The target is a DUF4189 domain-containing protein from Streptomyces.

Target sequence: MRTVLRSTAVTLMAGGALFFTMSNPAAAAENNTGVVGGSPGSTSTCIATIKGAKACFQRYGDLIWTKDTSADGYSVYTNWTNQLKQPSGTWKTYRTGKCSNPGSSGDNASCNKDFYESSSTNAYGGKGSRIQVSACVASFGDDECQTTTWINNDS

Starting minibinder sequence: QKKFSPEAFVKEMDKFFEKVKKLVKSKEELEEIKKEYDELREKIKGMDPNNPSDQPVKLLQIFVMLLKDNHGLKGVKKLVDLKGLYKKFIQ

In silico complex, binder last:
């Protein structure tokens, strides 16, 4: 399936059999500003920091949620990672990104994604798709995050 | 009762953006960044001076992250005192 396409260079090669290995850079991270509104649905797995960030991954609809629960001037965002299971049974990272919250304190924001379902044959040829999210606060120093376990993307 | 001055906040943002422009090599990338900056700038200019919130600082933080993450501009966070802006304009 198609992922984020970000290319800085393309080299055309005669023969064409390995074109994606010659010209395709690694997929860029999907860093998005969330859309303010709504709330996480019942299929969500969530985590929060003490510092006022809440993150969720919502199965069914593939929504990444971010909520700011403090009015302290720090932005919040949700980091996310999607891994796909290879035929060998090992997991390999496929997509990564951020969903930043542009709202006021108390607002939910979401980023709509289209992850593989675990039951579907995925881009690596196996079956299995999992997401991990981190609730993060953009603090004065290093950002502070709390991270979920891996969440199977089962509809 | 503190009021928010969108005009004064935007002045500080413009000082920051002038520094950012010096880091951008590509005219095409600068056009993209300027479009993103102009959208931020217009949103903050339109904010109600009588209803201050931390949103202007939070939106500026998001722009700083976008410069690093989507445009590869390292060290941009050092060009703006986000905590100082929060204290001066919001807190």
């Amino acid at each position: 399936m198609r992922t984020v396409l970000r290319s800085t260079a393309v080299t055309l090669m005669a023969g064409g059999a390995l074109f994606f290995t010659m010209s395709n850079p690694a997929a860029a991270a999907e860093n998005n500003t969330g859309v303010v509104g709504g709330s996480p649905g019942s299929t969500s797995t969530c985590i929060a920091t003490i510092k006022g960030a809440k993150a969720c991954f919502q199965r069914y609809g593939d929504l990444i949620w971010t909520k700011d629960t403090s009015a302290d001037g720090y932005s919040v965002y949700t980091n996310w990672t999607n891994q796909l299971k290879q035929p060998s049974g090992t997991w390999k990272t496929y997509r990564t990104g951020k969903c930043s919250n542009p709202g006021s304190s108390g607002d939910n924001a979401s980023c709509n994604k289209d992850f593989y379902e675990s039951s579907s044959t995925n881009a690596y040829g196996g079956k299995g798709s999992r997401i991990q999210v981190s609730a993060c606060v953009a603090s004065f120093g290093d950002d502070e995050c709390q991270t979920t376990t891996w969440i199977n993307n089962d509809s | 009762q503190k009021k928010f001055s969108p005009e004064a906040f935007v002045k500080e943002m413009d000082k920051f953006f002038e520094k950012v422009k010096k880091l951008v090599k590509s005219k095409e990338e600068l056009e993209e960044i300027k479009k993103e900056y102009d959208e931020l700038r217009e949103k903050i200019k339109g904010m109600d001076p009588n209803n201050p919130s931390d949103q202007p600082v939070k939106l500026l933080q998001i722009f700083v992250m976008l410069l690093k993450d989507n445009h590869g501009l390292k060290g941009v966070k050092k060009l703006v005192d986000l905590k100082g802006l929060y204290k001066k304009f919001i807190q």

Every structure and outcome here comes from computational prediction, and none has been measured in an assay.

Should Q61N/D69N/K77E be considered a gain-of-binding mutant? No, it is predicted to bind far less well than the starting design, which remains the reference, the best design so far. Originally, binder Gln61 hydrogen-bonds to target Ser75, binder Asp69 forms a salt bridge with target Lys98, and binder Lys77 bonds to the backbone of target Ser139. The mutant cannot be placed reliably on the target, and no single mutation can be blamed.

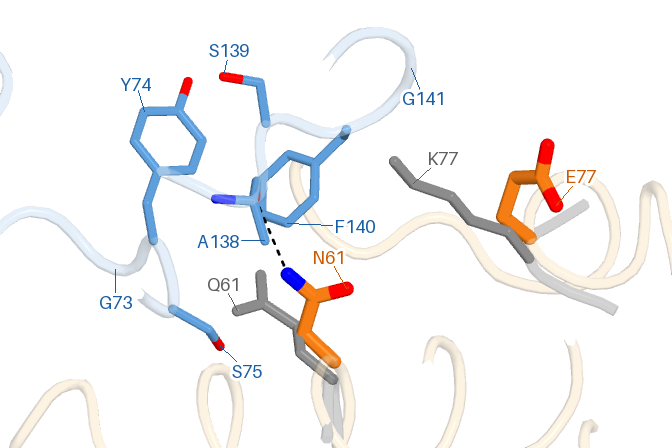
Q61N and K77E near target Gly73 to Ser75 and Ala138 to Gly141, with old side chains gray, new ones orange and target residues blue. The close-ups each come from a single predicted structure, whose polar contacts are dashed; some don't hold up in repeat predictions, and the text doesn't count them.

Is L66Q predicted to enhance affinity, reduce it or leave it unchanged? It enhances predicted affinity greatly and becomes the reference. Leu66, on binder helix 3, has no lasting contact, whereas glutamine lies against target Asn31 and hydrogen-bonds to its backbone, its side chain and target Thr33. An amide suits this polar strand, but binder Gln61 and Asp69 also gain contacts, so the benefit need not come from the glutamine's own bonds.

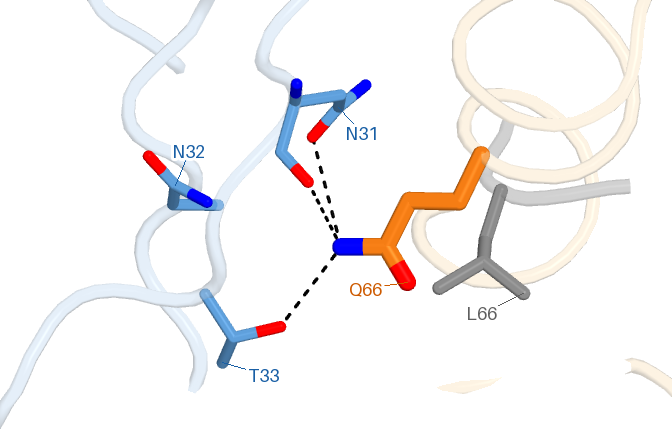
L66Q beside target Asn31, Asn32 and Thr33.

With Q55R, does the binder become less sticky toward the target? Yes, it is predicted to be less sticky, and the mutant is set aside. On binder helix 3, arginine keeps the glutamine's hydrogen bond to the backbone of target Pro102 and adds contact with target Ser104. No contact is lost, so the contacts do not explain the decline.

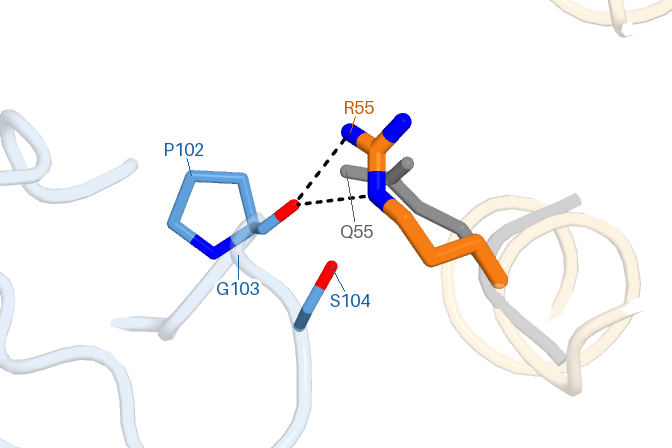
Q55R with target Pro102, Gly103 and Ser104.

Does N70F count as a gain-of-binding mutation? No, predicted binding falls sharply. Asn70, on binder helix 3, rests against target Asn31 and hydrogen-bonds to its backbone. With phenylalanine, no dependable arrangement of the complex emerges. The ring cannot donate that bond, which may be why it is a poor substitute.

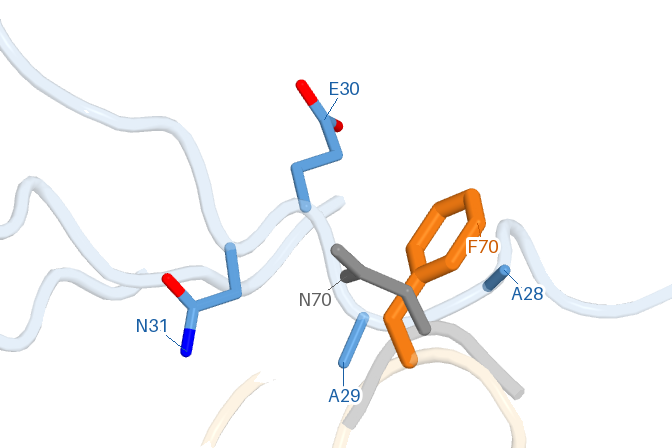
N70F overlaid on the reference pose, near target Ala28 to Asn31.

How should D54N/V57A/K58E be classified: affinity-enhancing, affinity-reducing or neutral? Strongly affinity-reducing, by prediction. In the reference, binder Asp54 bonds to the backbone of target Gly73, binder Val57 touches target Phe140, and binder Lys58 forms a salt bridge with target Asp68. The mutant's position on the target is uncertain. Turning that salt bridge into a pairing of negative charges is a plausible cause, though K58E is not tested alone.

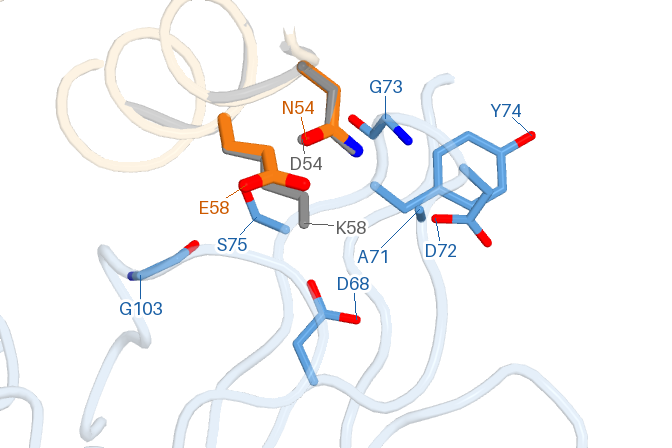
K58E and D54N overlaid on the reference pose, near target Asp68, Asp72, Gly73 and Ser75.

Does Q55R/N70D/Y86F make the binder less sticky? Yes, the computed interaction is much weaker. Binder Asp70 only grazes target Asn31, losing the asparagine's backbone bond. On binder helix 4, Phe86 keeps the tyrosine's packing against target Asp72, Gly73 and Phe140, while binder Arg55 again reaches target Ser104. N70D is a likely contributor, but Q55R is already unfavorable alone on this reference.

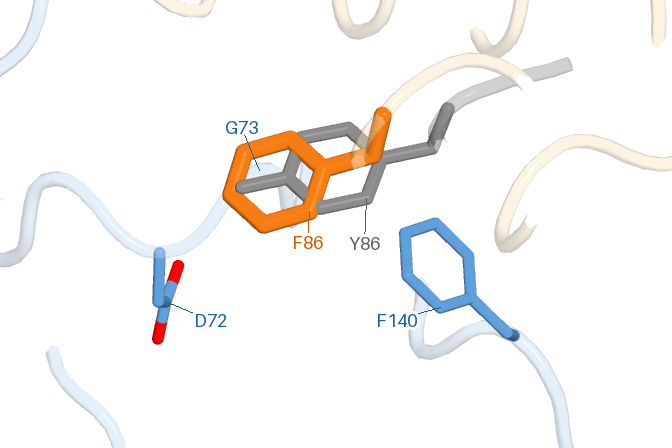
Y86F with target Asp72, Gly73 and Phe140.

Should Q55L/K83V/Y86W be regarded as gaining binding? No, it loses predicted binding. Binder Leu55 cannot make the glutamine's hydrogen bond to target Pro102. Binder Trp86 merely brushes target Gly73, giving up the tyrosine's wider packing, while binder Val83 still meets target Phe140 as lysine does. The poorer contacts at binder positions 55 and 86 could each contribute.

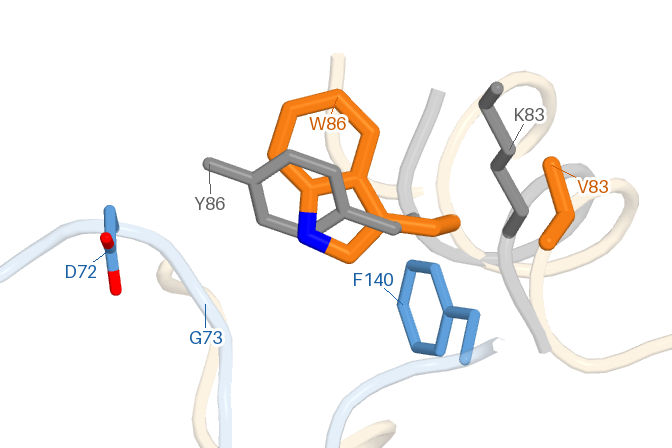
Y86W and K83V beside target Asp72, Gly73 and Phe140.

Is Q55R/V57L/M65S expected to be affinity-enhancing, affinity-reducing or neutral? Affinity-enhancing in the prediction, so all three helix 3 mutations join L66Q in the reference. Binder Ser65 trades methionine's packing against target Tyr77 and Ala138 for hydrogen bonds with target Asn31. Binder Leu57, longer than valine, touches target Gly73 as well as Phe140, and binder Arg55 keeps the bond to target Pro102. Since Q55R alone is unfavorable, the gain probably involves V57L, M65S or both.

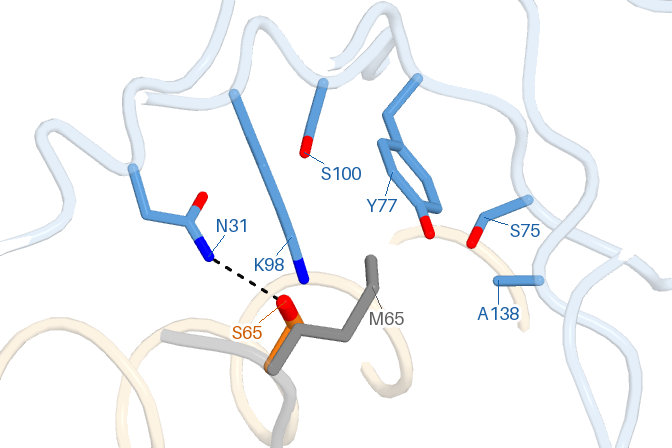
M65S among target Asn31, Tyr77, Lys98 and Ala138.

With N70D, is the binder less sticky? Yes, it is predicted to be far less so. Binder Asp70 bonds to the side chain of target Asn31 but loses the backbone bond, and binder Ser65 and Gln66 also lose bonds to that residue. Aspartate is nearly the same size as asparagine but is charged and lacks its hydrogen-bond donor, which suggests that the amide itself matters here.

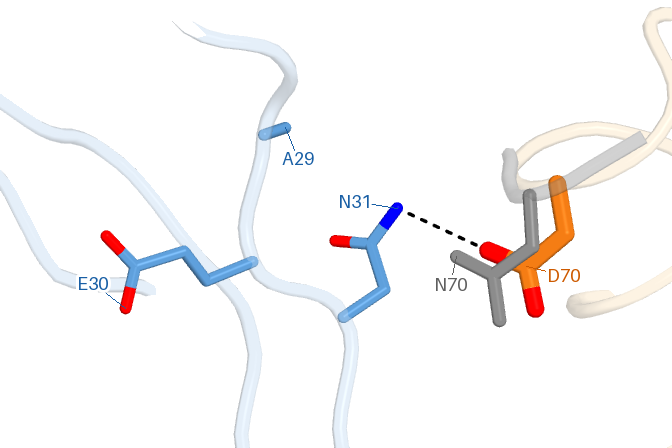
N70D with target Ala29, Glu30 and Asn31.

Is Q66I a gain-of-binding mutation? No, predicted binding is about the same, and the reference keeps Gln66. Isoleucine gives up the hydrogen bonds to target Asn31 and Thr33 and only skims those residues. The bonds therefore seem dispensable in this background, despite the large gain from L66Q. The contacts leave it unclear why isoleucine fares so well.

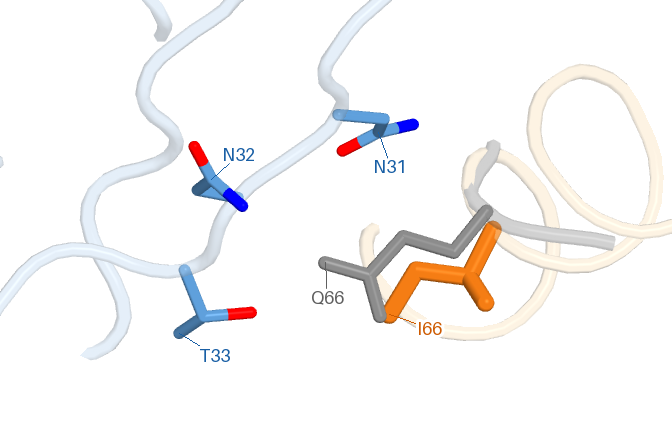
Q66I beside target Asn31, Asn32 and Thr33.

Does E32V/Q61R/N70L raise, lower or preserve modelled affinity? It lowers it greatly, leaving no trustworthy model of the complex. In the reference, Glu32 on binder helix 2 has no stable target contact, binder Gln61 bonds to the backbones of target Gly73 and Ser75, and binder Asn70 bonds to that of target Asn31. Losing the Asn70 amide would fit the earlier declines, although this mutant cannot separate the three mutations.

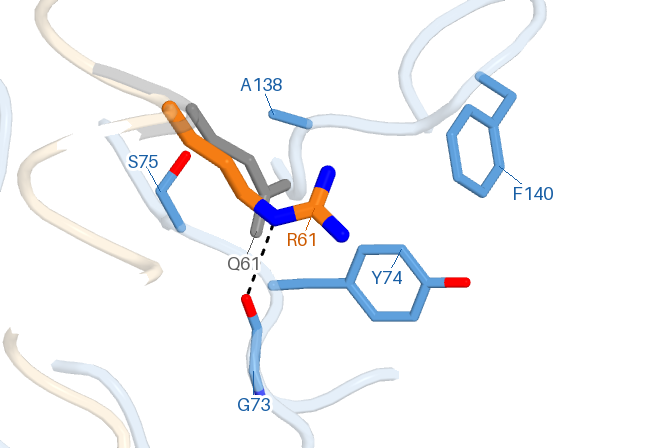
Q61R near target Gly73, Tyr74, Ser75, Ala138 and Phe140.

Does Y86M leave the binder less sticky? No, it is predicted to be about equally sticky, and the reference retains Tyr86. Methionine lies against target Gly73 and Tyr74, where the ring covers target Asp72, Gly73 and Phe140. A flexible nonpolar side chain apparently serves about as well against this loop.

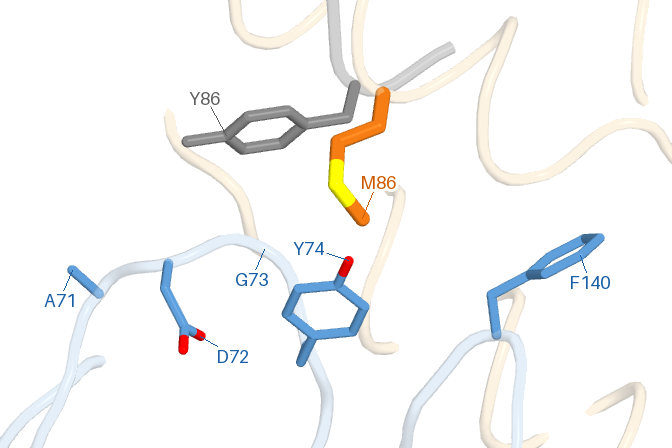
Y86M with target Ala71 to Tyr74 and Phe140.

Should K58R/K77N/Y86R be called a gain-of-binding mutant? No, computed binding weakens. Binder Arg58 preserves the salt bridge to target Asp68 but loses packing against target Gly73 and Tyr74. In a binder loop, the shorter Asn77 loses lysine's bonds to the backbone of target Ser139 through Gly141. Binder Arg86 gains a bond to the backbone of target Asp72. The losses may outweigh this gain, but their individual effects are unknown.

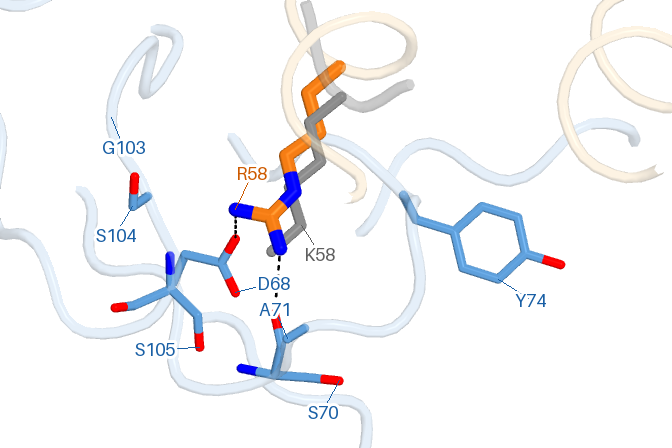
K58R among target Asp68, Ser70, Tyr74 and Gly103.

Which describes D54N/R55E/Q61K: affinity-enhancing, affinity-reducing or neutral? It is predicted to reduce affinity severely. The original binder residues all bond to target backbone: Asp54 at Gly73, Arg55 at Pro102, and Gln61 at Gly73 and Ser75. Each mutation changes a charge and might disturb those bonds, but without a credible bound structure the cause stays open.

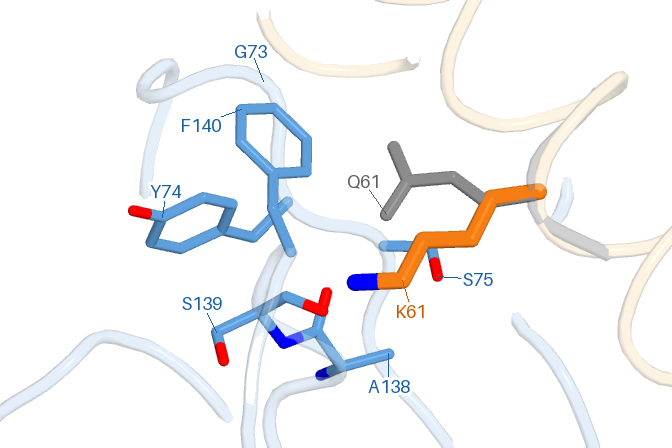
Q61K overlaid on the reference pose, near target Gly73 to Ser75 and Ala138 to Phe140.

With L57V/Q61K/Q66N, does the binder lose stickiness? Yes, the predicted loss is large, and the mutant has no reliable placement. It shortens binder Leu57, which touches target Gly73 and Phe140, and binder Gln66, which bonds to target Asn31 and Thr33. It also removes the binder amide facing target Ser75. Q61K is shared with the previous mutant, making it a suspect, though it is never isolated.

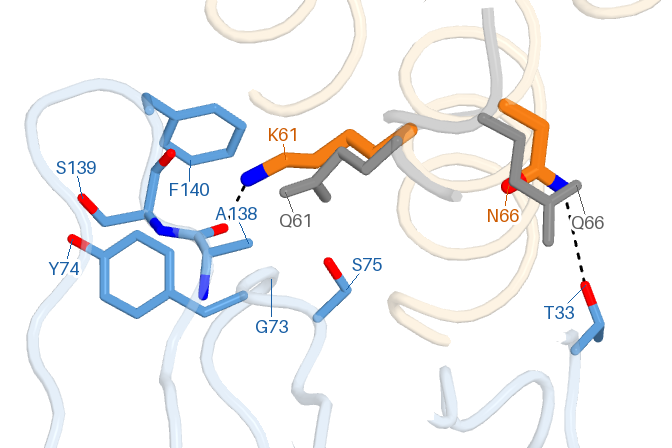
Q61K and Q66N with target Thr33, Gly73 to Ser75 and Ala138 to Phe140.

Does Q61R qualify as a gain-of-binding mutation? Yes, it gains predicted binding and is carried into the reference. Binder Arg61 keeps the backbone bond to target Gly73, bonds to the side chain of target Ser75 instead of its backbone, and shifts its packing to target Ala138. Arginine's reach and broad hydrogen-bonding tip may suit this spot. The decline of E32V/Q61R/N70L thus seems to depend on its other mutations, most likely N70L.

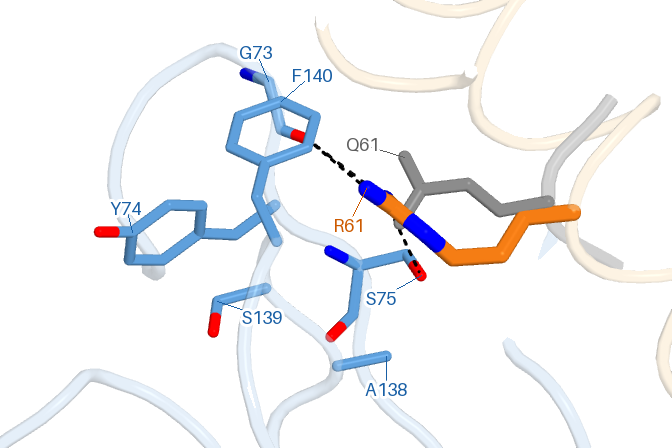
Q61R beside target Gly73 to Ser75 and Ala138 to Phe140.

Is K83P computed to enhance affinity, reduce it or be neutral? It reduces computed affinity greatly. Proline still touches target Phe140, but binder Leu57 and Arg61 lose contacts with target Gly73, and binder Asp54 loses its packing against target Asp72. Because proline lacks a backbone hydrogen-bond donor, it may distort binder helix 4 and shift the neighboring interface.

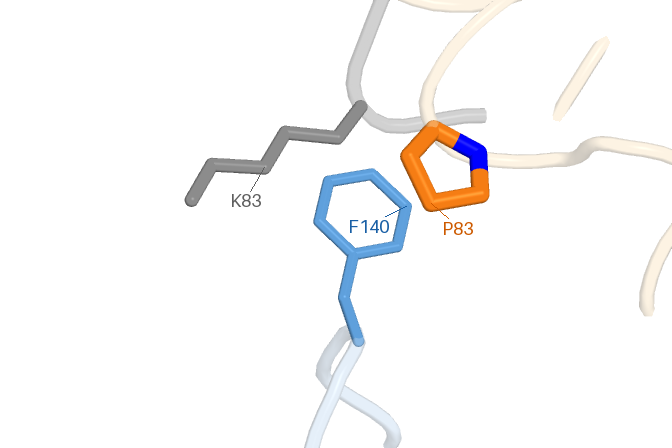
K83P next to target Phe140.

Does M47F make the binder less sticky toward the target? No, predicted stickiness is about equal, and the reference stands. Neither methionine nor phenylalanine makes a persistent target contact from this binder loop, which probably explains the indifference.

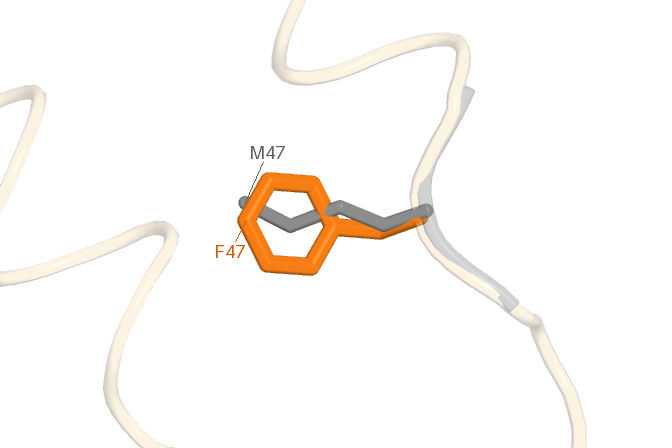
M47F, with no target residue near enough to draw.

The best design overall carries Q55R/V57L/Q61R/M65S/L66Q. It is predicted to bind far better than the starting design, with a confidently modelled interface.

Final sequence: QKKFSPEAFVKEMDKFFEKVKKLVKSKEELEEIKKEYDELREKIKGMDPNNPSDRPLKLLRIFVSQLKDNHGLKGVKKLVDLKGLYKKFIQ

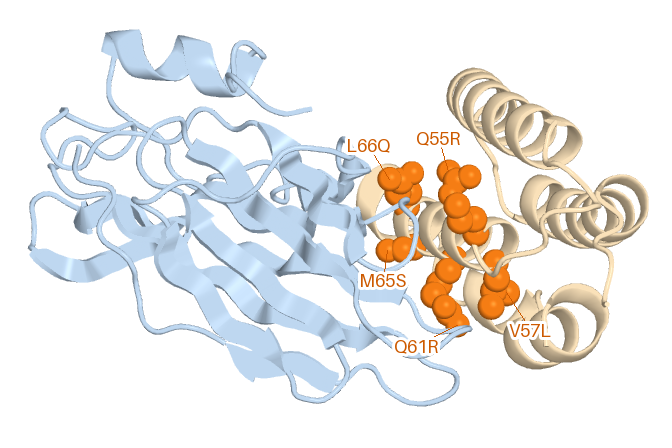
The whole final complex, with the target pale blue, the binder pale orange and side chains that differ from the start as orange spheres.

What does this target want from a binder? The predictions favor a helix 3 rich in hydrogen-bonding side chains. Around target Asn31, the clearest preference is for binder Asn70, whose amide reaches the target backbone. Binder Ser65, Gln66 and Asp69 join this network, with Asp69 also pairing with target Lys98, although isoleucine is tolerated at position 66.

Elsewhere, the favored binder sets Lys58 against target Asp68 and Arg61 by target Gly73 and Ser75, while its Asp54 and Arg55 bond to target loop backbones. Nonpolar packing comes from binder Leu59 and Ile62 on target Pro102, and from binder Leu57 and Tyr86 on target Gly73 and Phe140, with methionine an acceptable alternative at 86.

The predictions argue against replacing binder Asn70 or putting proline at position 83. Glutamate at 58 and lysine at 61 also look risky, though only on evidence from combined mutations. Extra contacts alone are no guarantee of better predicted binding, as Q55R shows.